# Varying an antibody Fv against an ABM domain-containing protein

Our target is an ABM domain-containing protein: MITEVVQVDIKPGQEKDFEQAVEMAQSIFKRSKGWKSLEIHRSIEKPSRYRLFIKWETLESHTVDFREGPNFTEWRALVGPYFAAPPEVEHMTAIGKF

We start from this antibody Fv, numbered sequentially along each chain: VH: QVQLQESGPGLVKPSETLSLTCTVSGFTDKNYIDHWVRQAPGKGLEWLGVIFQNGLTKYNTPFTSRLTISVDTSKNQFSLKLSSVTAADTAVYYCARGGDRFSYHWGQGTLVTVSS VL: EIVLTQSPDFQSVTPKEKVTITCRASQSVETELHWYQQKPDQSPKLLIKHVSYLVSGIPSRFSGSGSGTDFTLTINSLEAEDAATYYCQQGEIVPFTFGQGTKLEIK

This is the structural model for those sequences.
Amino acid sequence: MITEVVQVDIKPGQEKDFEQAVEMAQSIFKRSKGWKSLEIHRSIEKPSRYRLFIKWETLESHTVDFREGPNFTEWRALVGPYFAAPPEVEHMTAIGKF
Amino acid sequence: QVQLQESGPGLVKPSETLSLTCTVSGFTDKNYIDHWVRQAPGKGLEWLGVIFQNGLTKYNTPFTSRLTISVDTSKNQFSLKLSSVTAADTAVYYCARGGDRFSYHWGQGTLVTVSS
Amino acid sequence: EIVLTQSPDFQSVTPKEKVTITCRASQSVETELHWYQQKPDQSPKLLIKHVSYLVSGIPSRFSGSGSGTDFTLTINSLEAEDAATYYCQQGEIVPFTFGQGTKLEIK
């Protein structure tokens, strides 16, 4: 299991519309093989900045199956209009729990 | 076996609405995008628009005011309406469905002629 | 809109020779670049998806390469049945767009 960490900056004034679009995107992820969960966090210090924490069974579940399939195109069409800048994406493995 | 079949009138009068339906059979992928593409005689391929499973539509820029793409999931169909047609809209119209990574299917195409 | 420019527009080719067709995007399409073959009076047929992934049933003489803005379709040993028009298509940003096409003829 890996965690996809996405940082996005949202166009000022469109934060609630973006949050609703992510909520609507549940059906996209539920159809996506290897998807496990999604958490969305809004920055306290930078109210237009969000981080998404998306759990995937494998790296390839995200980078191949999702990213190169129709579900990614649908996701980008749904949420992409709200981005102020290109998202930053990184993949992580858990190395400890304290 | 996946099949897509375009249907609708082959002749449309100027200023009227071109209406086509694509019927899909044999498709089993869970995830897909539905497309309309056209090709004027002797010309290249022109992407018209798409409809996603969530109902969102995106249209090529020249068509945003004239084009409507819709879906009827109970009939495994998706449709095209292009309003205010002119002779420039004469083309072969193709429907297509893109599924999982290598699953991409086209209809055979139907010629629509815009003429008085 | 992303513009795809193919080169050449037309090429007359001897059988068994190598053919290269290029596609240049006006902005990055990352790896969302696909290649179609269209024979006269037929619908387009997907050859290669995601730059280099050969579709099942397509001969191995076809290959693709590139990334970002510059892409190439290669036919390593041309056969008579390969006479067709070839299109690149980007799927990175909707609405999707096609290149203008490259027509191949056999000498």

Every structure and binding effect we discuss comes from computation, and none has been measured.

## 1. VH F52Y and VH N54L

Our first candidate pairs VH F52Y with VH N54L, and predicted binding is much weaker than for the starting design, which remains our reference. In CDR-H2, VH F52 rests against target T73, E74 and A77, while VH N54 hydrogen-bonds to that same E74. Tyrosine adds a hydroxyl and leucine removes a polar amide. Either could be responsible, and the candidate cannot be placed reliably on the target.

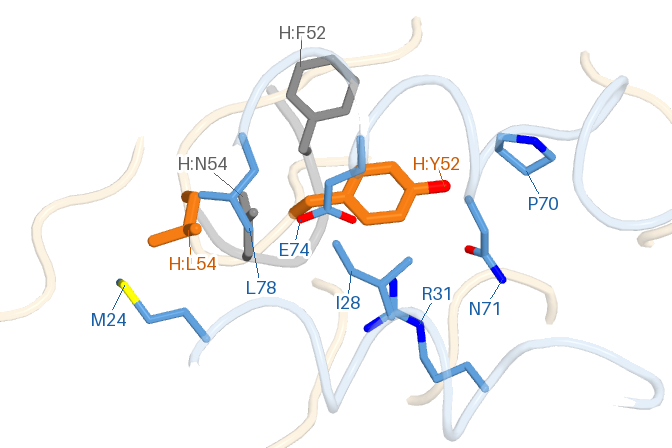
VH F52Y and VH N54L, with old side chains in gray, new ones in orange, and target residues including R31, N71 and E74 in blue. Each close-up shows one of several predicted models, with close polar atoms joined by dashes; a bond that most other predictions lack is treated as absent in the text.

## 2. VH F102W and VL T31D

With VH F102W and VL T31D, computed binding goes up. Neither original residue holds a steady contact. Now the CDR-H3 tryptophan makes a backbone-to-backbone hydrogen bond with target E68, and the CDR-L1 aspartate forms a salt bridge with target R67. The larger ring may settle its loop, while the acid complements a positive charge. We cannot divide the credit, and both mutations enter the reference.

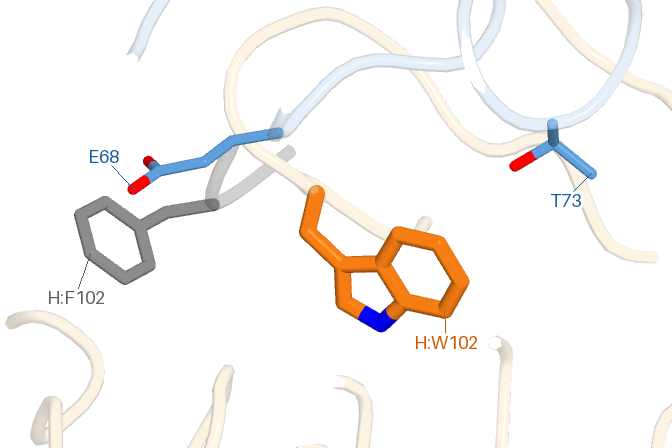
VH F102W with target E68 and T73, the old binder overlaid on the new pose.

## 3. VH F52N

VH F52N is predicted to be severely damaging. A small amide replaces the ring lying across target T73, E74 and A77, and no dependable binding pose emerges. This helical surface probably needs the broad cover of phenylalanine, which we keep.

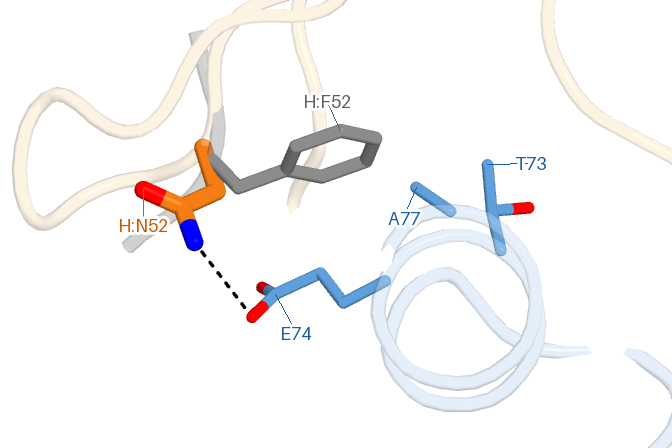
VH F52N beside target T73, E74 and A77.

## 4. VH N31V

Next comes VH N31V, and computed binding drops sharply. This CDR-H1 asparagine hydrogen-bonds to target R31, including its backbone, and to target N71. A valine side chain can make none of those bonds. That is a plausible cause, although the candidate's pose is too uncertain to inspect. The asparagine stays.

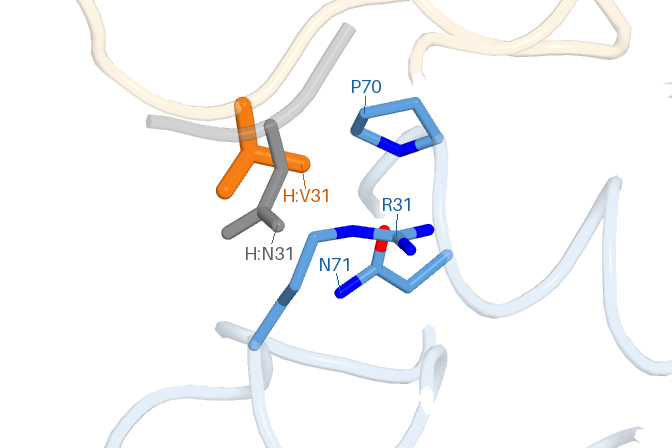
VH N31V overlaid on the earlier design's pose, with target R31, P70 and N71.

## 5. VH G99A

VH G99A is predicted to weaken binding. Glycine only grazes target G69 and P70, and alanine still grazes the proline, so look further along CDR-H3. VH R101 loses a salt bridge with target D65 and, despite new packing, approaches the like charge of target R67. VH W102 and VL H50 also lose contacts with target E68. One added methyl group seems to rearrange the loop, and we retain glycine.

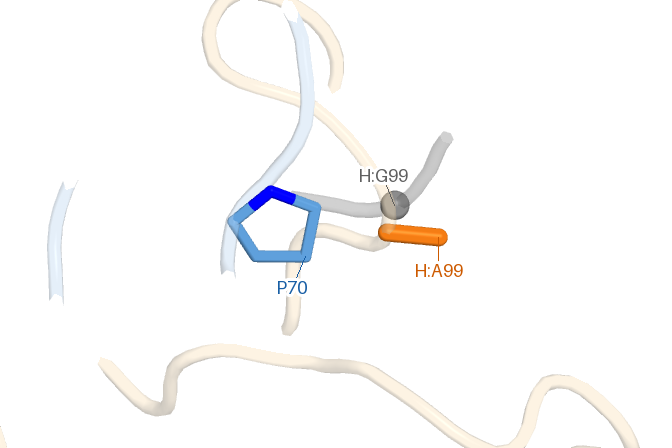
VH G99A next to target P70.

## 6. VH K58L

Predicted binding is far weaker with VH K58L. The CDR-H2 lysine only brushes target A77, and the leucine candidate has no trustworthy pose, so the contacts do not explain a loss this large. The reference stands.

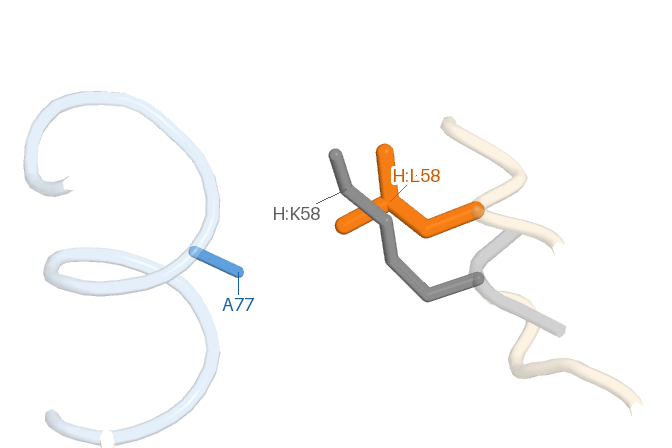
VH K58L near target A77.

## 7. VH K58M

At the same position, VH K58M is predicted to weaken binding greatly. Methionine does pack against target A77, but VH N54 loses its backbone hydrogen bond to target E74, and VL E30 its salt bridge to target R67. Both uncharged replacements fare poorly, suggesting that lysine's charge or polarity supports the interface indirectly. We keep it.

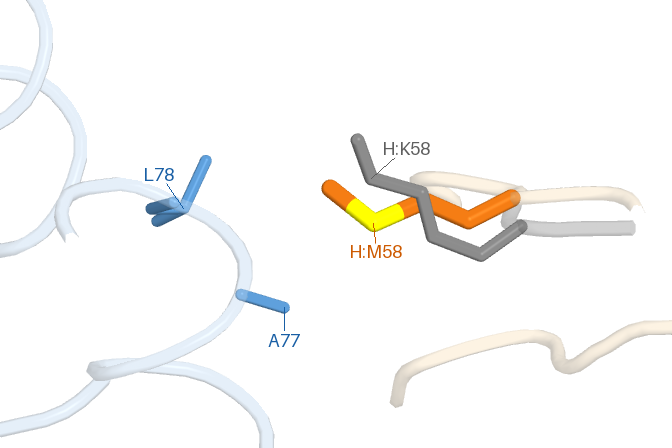
VH K58M with target A77 and L78.

## 8. VH K30Q

VH K30Q is predicted to be tolerated, with essentially no change in binding. The CDR-H1 lysine lies against target R31, whereas glutamine hardly reaches it. That contact apparently contributes little, and the mutation is not carried forward.

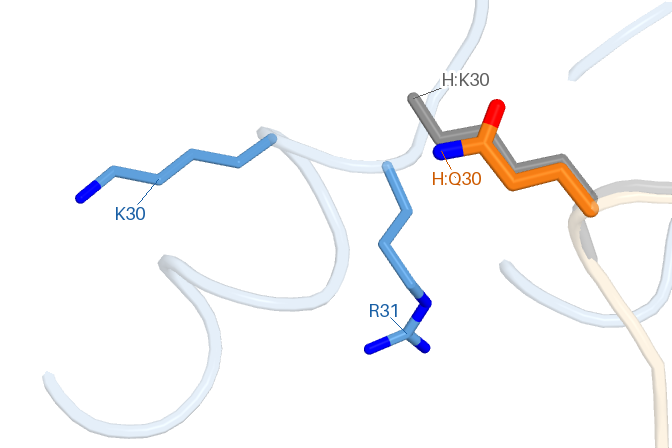
VH K30Q alongside the target's K30 and R31.

## 9. VL E32F

With VL E32F, predicted binding is stronger. The glutamate packs against target R67 and forms a salt bridge with it. Phenylalanine gives up the bridge, keeps the packing and also reaches target F72, while VH N31 gains contact with target P70.

Why might losing a salt bridge pay? VL E30 and VL D31 already supply negative charge nearby, so a ring that suits both arginine's flat face and an aromatic neighbor may be worth more than another acid. This candidate becomes the reference.

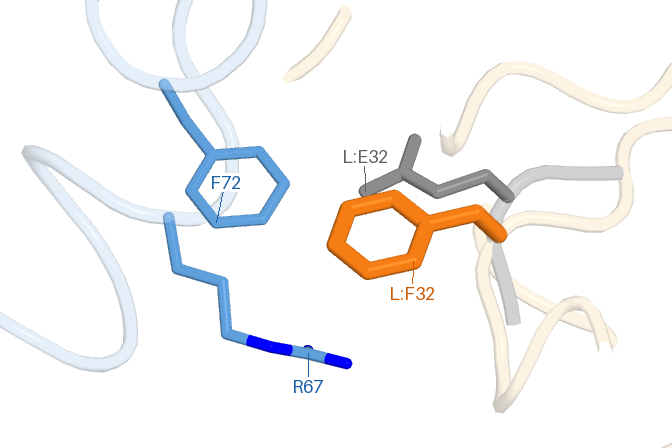
VL E32F with target R67 and F72.

## 10. VH Y32Q and VL H50E

Combine VH Y32Q with VL H50E, and computed binding goes down steeply. VH position 32 skims target P70 before and after. In CDR-L2, glutamate preserves histidine's packing against target E68 but brings two negative charges together. VH K30 also loses contact with target R31. Repulsion is the likeliest explanation, though neither mutation is tested alone. We adopt neither.

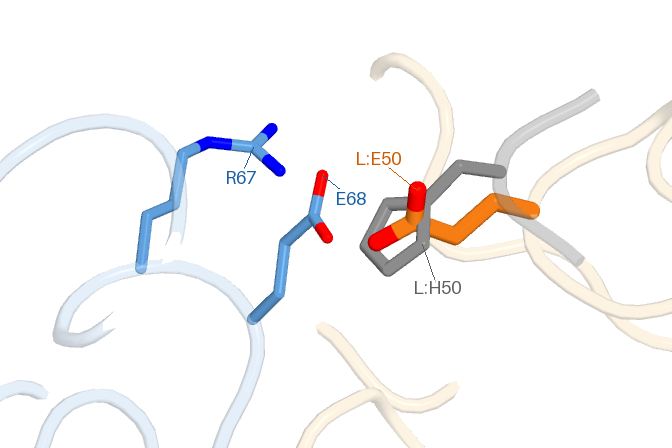
VL H50E with target R67 and E68.

## 11. VH I33N

VH I33N is predicted to be advantageous. In CDR-H1, isoleucine sits against target P70 and T73. Asparagine lets go of the threonine but stays against the proline and hydrogen-bonds to its backbone. Elsewhere, VH Q53 regains a hydrogen bond to target R31, and VL I93 meets target R76. An available backbone carbonyl seems to reward a hydrogen-bond donor here, and this mutation joins the reference.

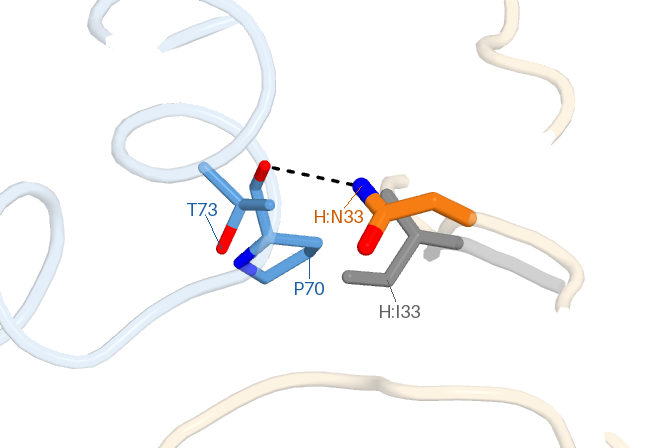
VH I33N beside target P70 and T73.

## 12. VH K30E and VH Y32W

Together, VH K30E and VH Y32W leave computed binding about level. The glutamate loses lysine's contact with target R31, and tryptophan, for all its size, only skims target P70 as tyrosine does. Both positions look peripheral, although opposing effects could cancel. The reference is unchanged.

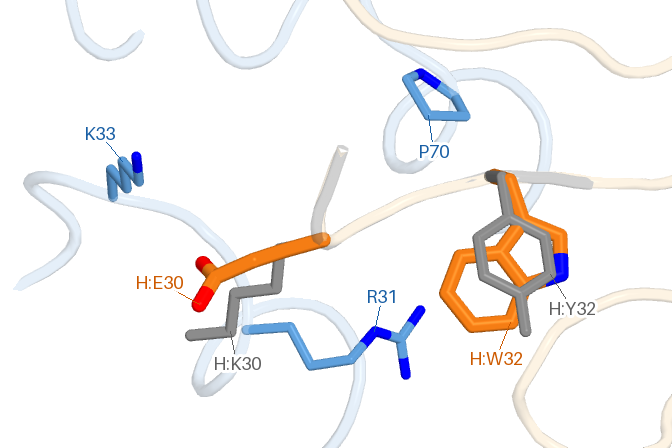
VH K30E and VH Y32W with target R31, K33 and P70.

## 13. VH R101K

VH R101K is predicted to be neutral. Lysine loses arginine's packing against target V64 but preserves the positive charge and the backbone-to-backbone hydrogen bond with target E68. Either residue can offer that backbone, which may explain the tolerance. We stay with arginine.

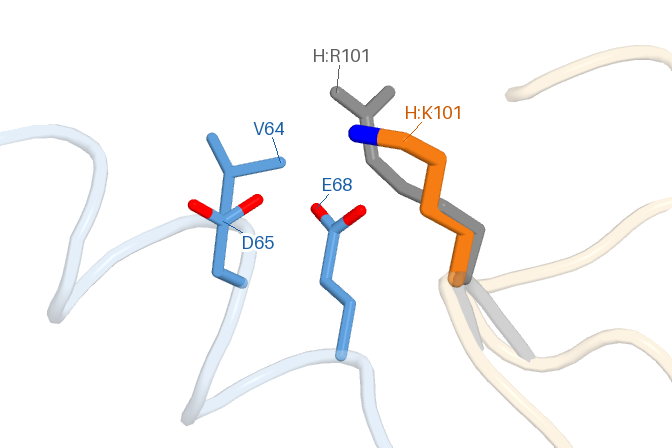
VH R101K near target V64, D65 and E68.

## 14. VH F52R

For VH F52R, predicted binding is much weaker. A flexible, charged side chain replaces the ring covering target T73, E74 and A77. You might imagine arginine pairing with that glutamate, but no reliable pose appears. Every candidate lacking this phenylalanine fares badly, consistent with a need for its nonpolar ring, so it stays.

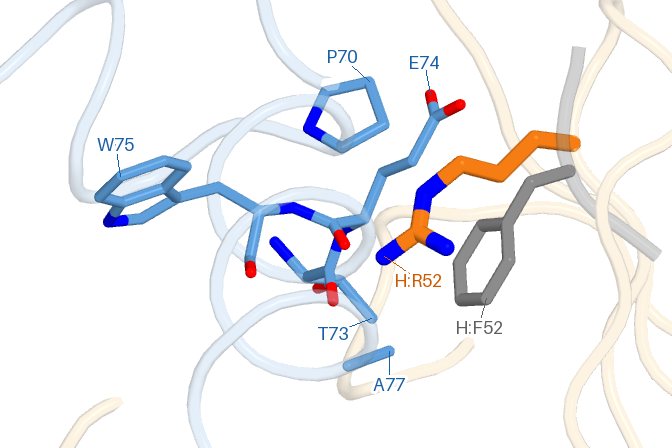
VH F52R overlaid on the earlier design's pose, with target residues including T73, E74 and A77.

## 15. VH D100G

With VH D100G, computed binding goes down. The CDR-H3 aspartate lightly touches target E68 and P70, and glycine does likewise, also brushing target G69. Elsewhere, VL I93 loses its packing against target R76. The local contacts explain little, though glycine may leave the loop too flexible. We keep aspartate.

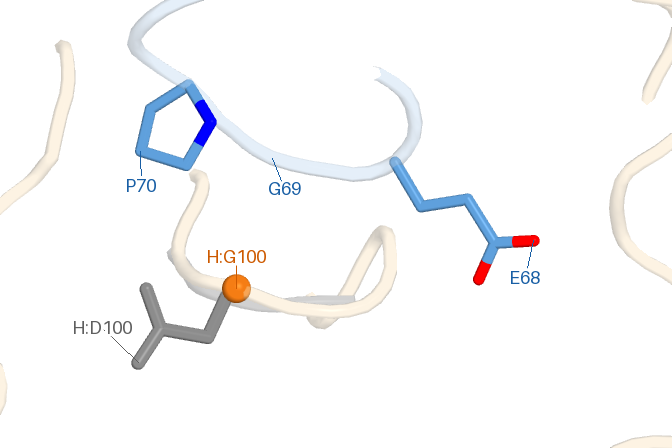
VH D100G with target E68, G69 and P70.

## What the predictions favor

Candidate 11 ranks best overall. It carries VH I33N, VH F102W, VL T31D and VL E32F, its modelled interface is confident, and its predicted binding is much stronger than the starting design's.

Here is its sequence: VH: QVQLQESGPGLVKPSETLSLTCTVSGFTDKNYNDHWVRQAPGKGLEWLGVIFQNGLTKYNTPFTSRLTISVDTSKNQFSLKLSSVTAADTAVYYCARGGDRWSYHWGQGTLVTVSS VL: EIVLTQSPDFQSVTPKEKVTITCRASQSVEDFLHWYQQKPDQSPKLLIKHVSYLVSGIPSRFSGSGSGTDFTLTINSLEAEDAATYYCQQGEIVPFTFGQGTKLEIK

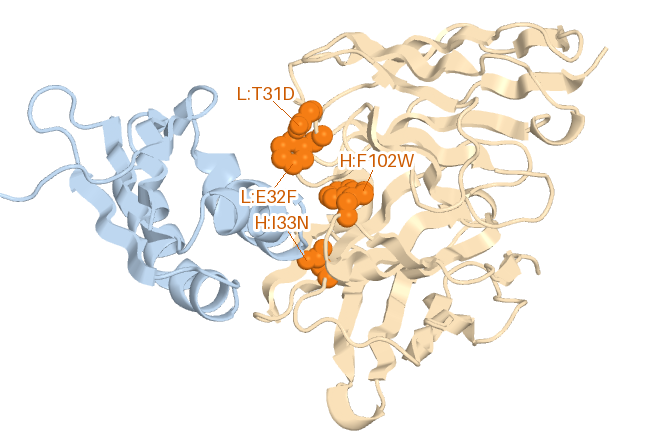
The final complex, with the target in pale blue, the binder in pale orange and side chains that differ from the start as orange spheres.

So what does this target want? On VH, the predictions favor phenylalanine at 52 against target T73, E74 and A77. Around it they favor hydrogen-bonding amides: VH N31 and Q53 for target R31, VH N33 for the backbone of target P70, and VH N54 for target E74. CDR-H3 meets target E68 through the backbones of VH R101 and W102, apparently supported by VH G99 and D100.

On VL, they favor acids at 30 and 31 facing target R67, an aromatic ring at 32 against target R67 and F72, and an acid at 92 paired with target R76.

VH 30 appears to leave room for variation, and VH 101 accepts lysine. The predictions argue against replacing VH F52, putting nonpolar side chains at VH 31 or 58, enlarging VH G99, reducing VH D100 to glycine and, more tentatively, placing an acid at VL 50 beside target E68.